Reshaping an antibody against a cohesin domain

The target is a cohesin domain-containing protein from Microbacteriaceae.

Target sequence: MYGVPVDIDLSFLLDRRLESVSFGQFQLQLRFDERVRLSIESVYRIDKAGSVLVYDETPAGAADVVALLSMNVTNAYRLSKDAIRIEFGDSRALEAVDDSVQYESFQIWNGDAIIVV

Starting antibody Fv, numbered sequentially along each chain: VH: QVQLQQSGPGLVKPSQTLSLTCGISGDSIGNRLNVWNWLRQSPSRGLEWLGRTRGLGPEGNDYAVSMKSRITINPDTSRNQFSLQLNSVTPEDTAVYYCARDTIGTRSGAADAFDVWGRGTLVTVSS VL: QSVLTQPPSASGTPGQRVTISCSGSSSNIGLVVVNWYQQVPGKPPKLLIYYTSLRPSGVSDRFSGSKSGTSASLAISGLQSEDEADYYCEAFDNSLDGRVFGGGTKLTVL

All structures and effects here are computed rather than measured, with each outcome drawn from a comparison of predicted interface scores.

The first design makes heavy L56→V/I104→L. Heavy L56 has no lasting contact with the target, while heavy I104 rests against target V43 and V97. The pair is superior by the score and becomes the running best. Heavy V56 reaches target V101, and heavy L104 lies against target D82, V97 and D99, its backbone hydrogen bonding to target R45. Either reshaped side chain could account for the closer fit.

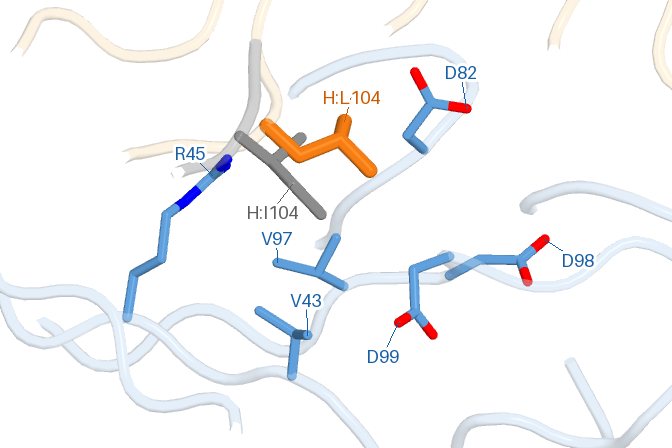
Heavy I104→L near target V43, R45, D82, V97 and D99, with the old side chain gray, the new one orange and target residues blue. Each close-up shows one of several predicted models, with close polar atoms joined by dashes; the text counts only contacts that most of the models share.

Next comes heavy R54→E/E59→F. Heavy R54 forms a salt bridge with target D82 and hydrogen bonds to target Y2 and the backbone of D98 and D99; heavy E59 only grazes target Y2 and V101. The modelled interaction gets weaker. Heavy F59 settles against target Y2, but heavy E54 puts a negative charge beside target D82, probably trading attraction for repulsion.

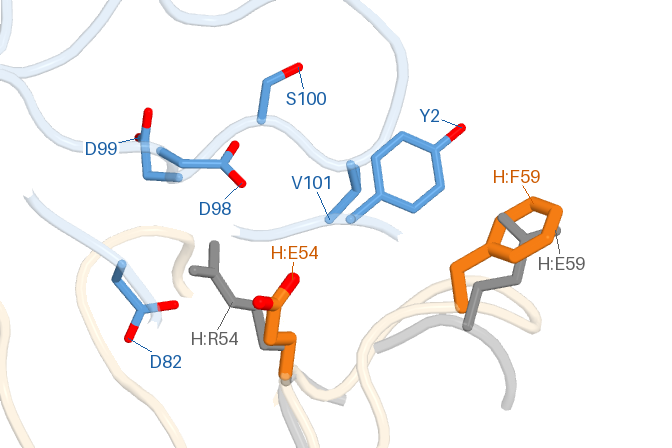
Heavy R54→E/E59→F with target Y2, D82, D98, D99 and V101.

Heavy R32→E/G105→S/A111→K arrives with light Y51→M. Heavy R32 contacts target S42 and pairs with D99, heavy G105 and A111 brush target V54 and R45 respectively, and light Y51 hydrogen bonds to target R45 and E95. This is a far poorer predicted binder, and no reliable binding position emerges. Like charges near target D99 and R45 are plausible causes, as is the missing tyrosine hydroxyl.

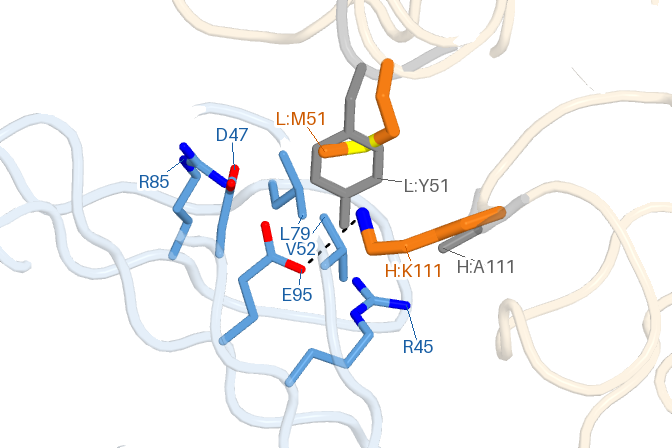
Light Y51→M and heavy A111→K with target R45, D47, V52 and E95.

Another design combines heavy A111→F with light V33→P. The old residues make only glancing contact, with target R45 and L79 respectively. The modelled interaction gets stronger, and both substitutions are carried forward. Heavy F111 spreads across target R45, V52 and V54, while light P33 stays peripheral. The ring likely helps by covering a greasy patch that alanine cannot reach, though proline may also shape its loop.

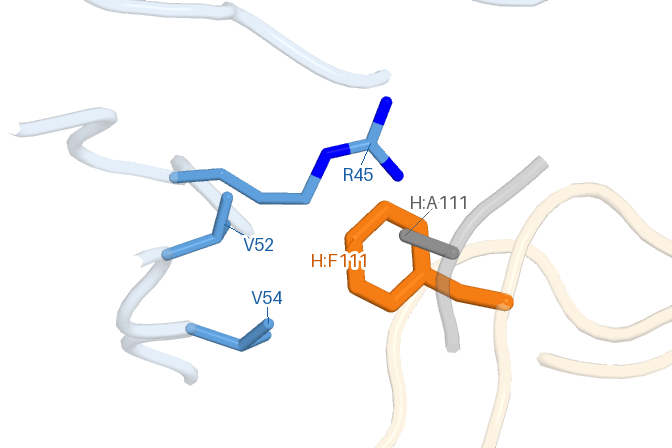
Heavy A111→F with target R45, V52 and V54.

Heavy F111→M with light F92→D replaces that ring and another, which lies along target L79, S80 and K81. The result is inferior by the score. Heavy M111 lets go of target V54, and light D92 keeps only target S80. Both sites appear to prefer a broad aromatic surface, although their shares of the loss cannot be separated.

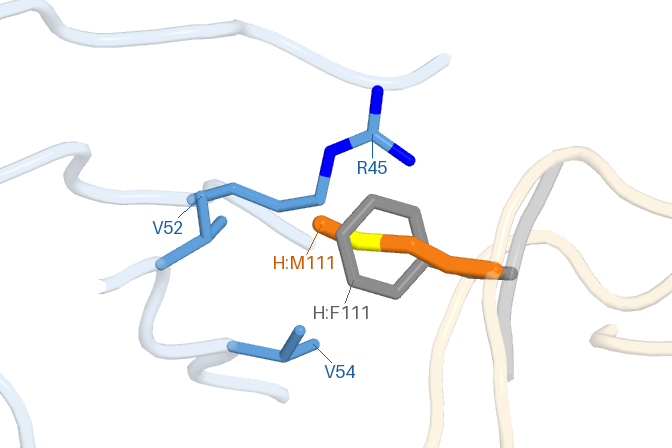
Heavy F111→M with target R45, V52 and V54.

The next design joins heavy L33→H to light L31→I/L54→N/F92→L. In that order, the old residues touch target D99, Y77, V52 and the L79 to K81 stretch. It is a poorer predicted binder. Heavy H33 hydrogen bonds to target D99, and light I31 still holds target Y77. Light N54 trades target V52 for a hydrogen bond to the target G50 backbone, and light L92 reaches only target S80. The new polar contacts may not repay the lost packing.

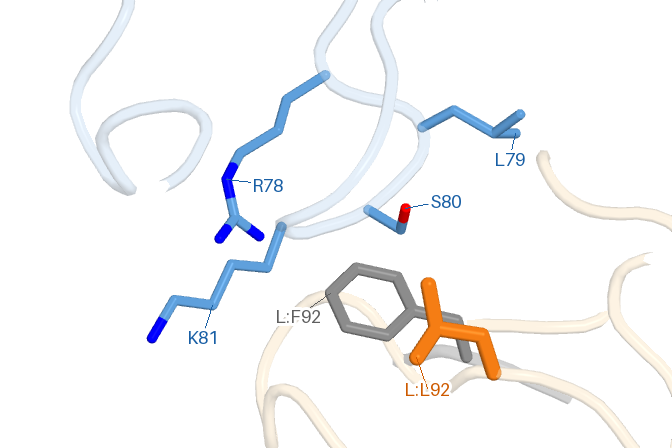
Light F92→L with target R78, L79, S80 and K81.

Heavy E59→D/D112→N alters a glutamate resting on target Y2 and an aspartate that forms a salt bridge with target R45. The score ranks it as inferior to the running best. Heavy D59 still meets target Y2, but heavy N112 hardly reaches target R45, and heavy F111 slips off target V54. Asparagine is about the size of aspartate, so the missing charge is the likelier explanation.

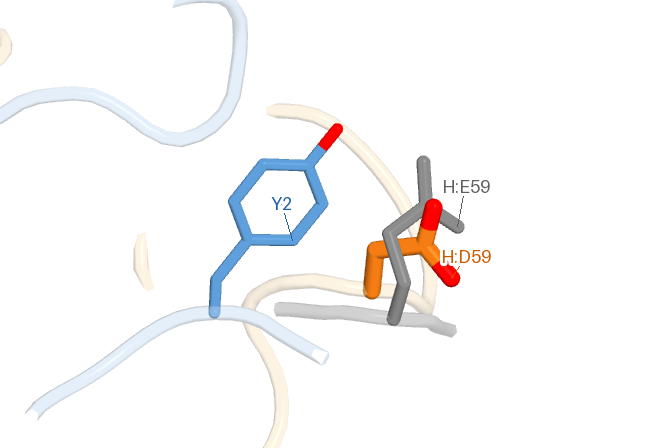
Heavy E59→D with target Y2.

In heavy V56→F/D112→Q, the old residues touch target V101 and pair with target R45, respectively. Here the modelled interaction weakens. Heavy F56 gains no partner beyond target V101, and heavy Q112 hydrogen bonds to target R45, while light Y51 loses contacts with target D47 and E95. A neutral hydrogen bond seems an inadequate substitute for the salt bridge.

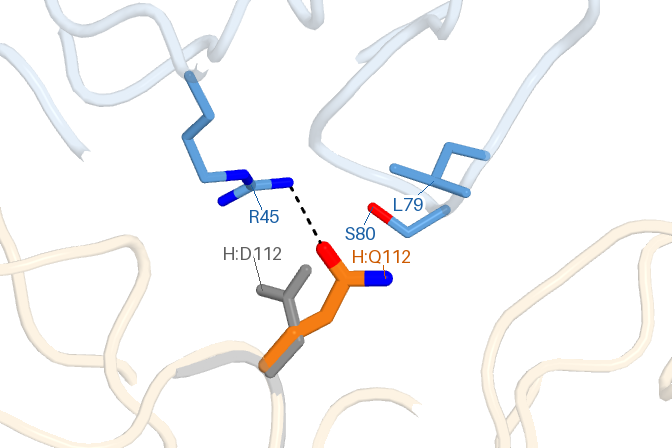
Heavy D112→Q with target R45, L79 and S80.

Heavy G105→S is then paired with light L54→I. The glycine skims target V54, and the leucine sits on target V52. The score is about level, so the running best stays. Heavy S105 now touches target V43, and light I54 preserves the contact with target V52. Both look tolerated, suggesting that serine was not the main problem in the earlier design containing it.

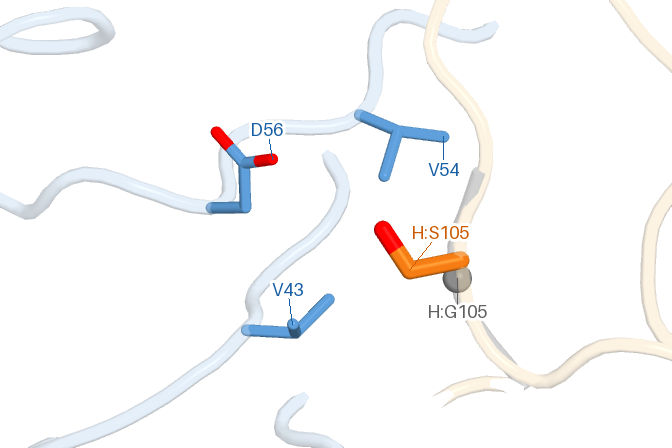
Heavy G105→S with target V43, V54 and D56.

Light L54→Y/F92→L changes the leucine on target V52 and the ring along target L79 to K81. The modelled interaction gets much weaker. Light Y54 covers target G50 and V52, but light L92 again touches only target S80. Light Y51 also loses contacts with target D47 and E95, so the bulkier neighbour may be displacing it, adding to the likely cost of leucine at light 92.

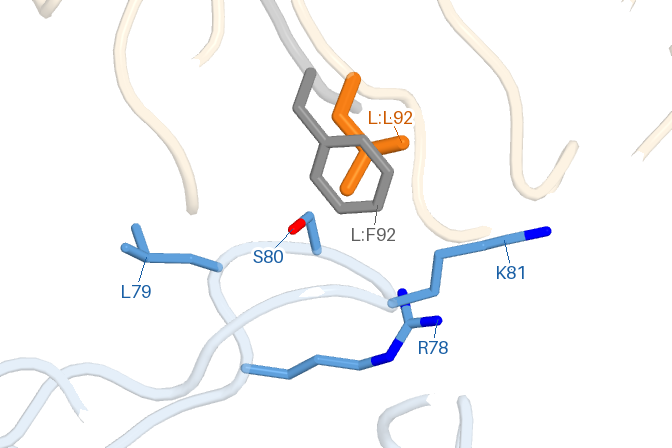
Light F92→L with target R78, L79, S80 and K81.

Heavy V56→Y/D112→K revisits the valine on target V101 and the acidic partner of target R45. By the score it is far inferior, and the antibody has no dependable predicted placement. Lysine would face a positive arginine, which fits the milder losses in designs that neutralize heavy 112. The tyrosine may contribute too.

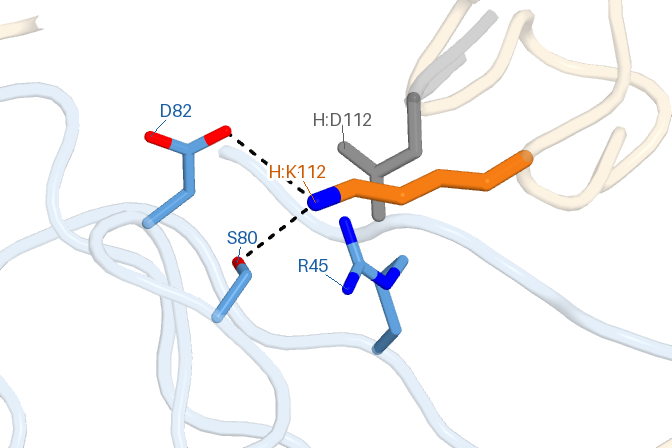
Heavy D112→K with target R45, S80 and D82.

Heavy R107→P comes with light L31→R/V32→T/F92→Y. Heavy R107 is only loosely near target V54 and D56; the light residues touch target Y77, L79 and the L79 to K81 stretch, respectively. This is a better predicted binder and takes over as the running best. Heavy P107 nestles against target D56, while light R31 and T32 keep their predecessors' partners. Light Y92 rests on target S80 and hydrogen bonds to the K81 backbone, and light N94 gains a bond to the target L79 backbone. A ring with a hydroxyl plausibly suits this stretch, but no single substitution can take the credit.

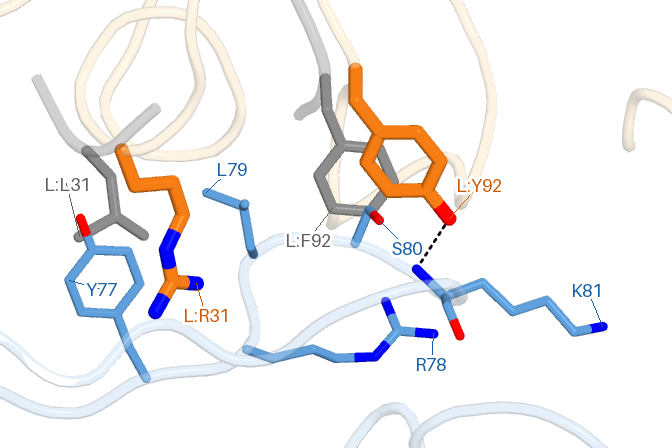
Light F92→Y/L31→R with target Y77, L79, S80 and K81.

Now consider light Y51→W/D97→H. Light Y51 hydrogen bonds to target D47, R85 and E95 and leans on V52, while light D97 forms a salt bridge with target R78. The design is a much poorer predicted binder, with no trustworthy arrangement of the complex. Tryptophan is larger and lacks the hydroxyl, and histidine lacks the negative charge; either could be responsible.

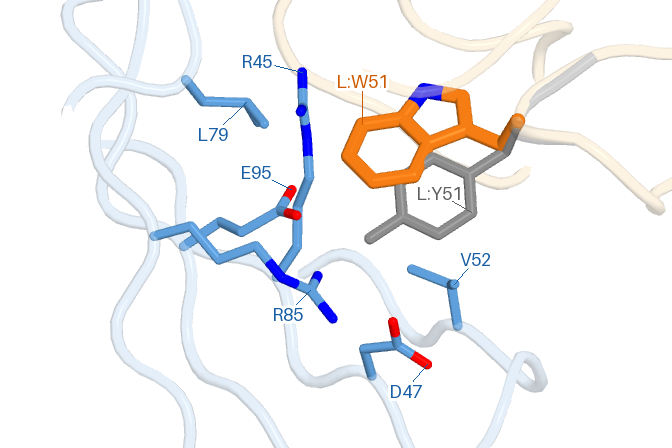
Light Y51→W laid onto the earlier design's pose, with target D47, V52, R85 and E95.

Heavy P107→E with light R31→K replaces the proline on target D56 and the arginine that lies on target Y77 and hydrogen bonds to it through the backbone. The modelled interaction is essentially unchanged, and neither substitution is kept. Heavy E107 just grazes target V54, and light K31 stays against target Y77 without the hydrogen bond. Neither position seems very demanding.

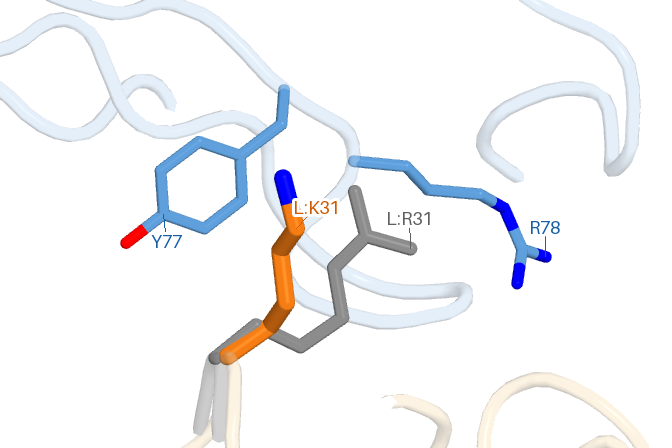
Light R31→K with target Y77 and R78.

Heavy V35→I/T106→G/S108→G accompanies light R31→K. Of the heavy residues, only T106 even brushes the target, at V54, while light R31 holds target Y77. The score hardly moves, leaving the running best in place. Heavy I35 and G106 skim target D82 and V54 respectively, heavy G108 makes no steady contact, and light K31 retains its hold on target Y77. Heavy P107 loses target D56, another hint that this contact is dispensable.

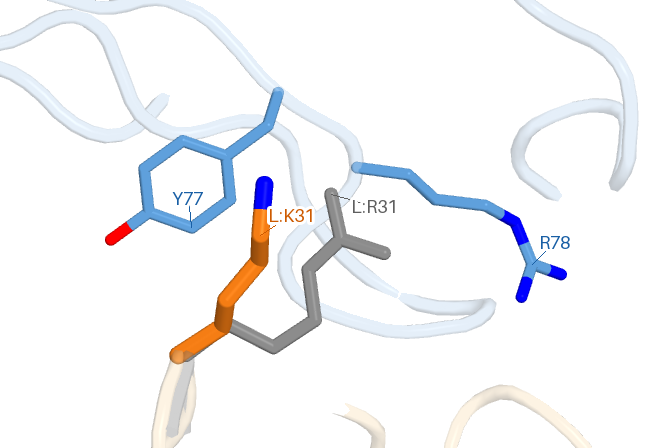
Light R31→K with target Y77 and R78.

The best design overall carries heavy L56→V/I104→L/R107→P/A111→F and light L31→R/V32→T/V33→P/F92→Y. It is a far better predicted binder than the start, with a confidently modelled interface.

Final sequence: VH: QVQLQQSGPGLVKPSQTLSLTCGISGDSIGNRLNVWNWLRQSPSRGLEWLGRTRGVGPEGNDYAVSMKSRITINPDTSRNQFSLQLNSVTPEDTAVYYCARDTLGTPSGAFDAFDVWGRGTLVTVSS VL: QSVLTQPPSASGTPGQRVTISCSGSSSNIGRTPVNWYQQVPGKPPKLLIYYTSLRPSGVSDRFSGSKSGTSASLAISGLQSEDEADYYCEAYDNSLDGRVFGGGTKLTVL

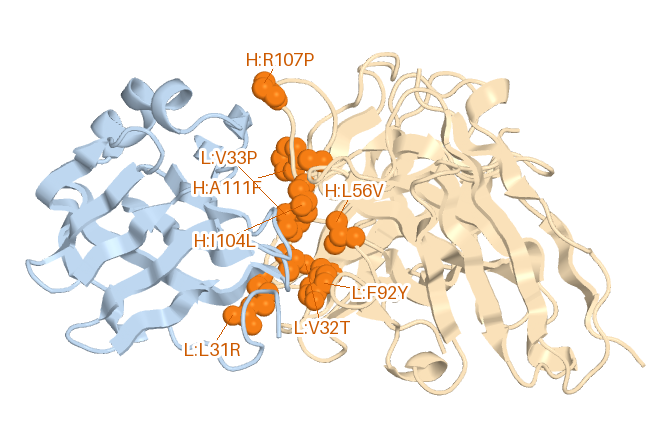
The final complex, with the target pale blue, the binder pale orange and side chains that differ from the start as orange spheres.

For this target, the predictions favor matched charges around well-fitted hydrophobic and aromatic side chains. Since substitutions always came in groups, each preference is an inference. Keep aspartate at heavy 112 for target R45 and at light 97 for target R78, and arginine at heavy 54 and 32 for target D82 and D99.

The favored aromatics are phenylalanine at heavy 111 over target R45, V52 and V54, tyrosine at light 51 among target D47, R85 and E95, and tyrosine or phenylalanine at light 92 along target S80 and K81. Aliphatic residues suit the other packing sites: valine at heavy 56 on target V101, leucine at heavy 104 by target D82 and D99, and leucine or isoleucine at light 54 on target V52. Light 31 and heavy 105 to 108 appear more forgiving.

The predictions argue against neutralizing or reversing those charges, replacing those rings, or putting bulky aromatics at heavy 56 and light 54.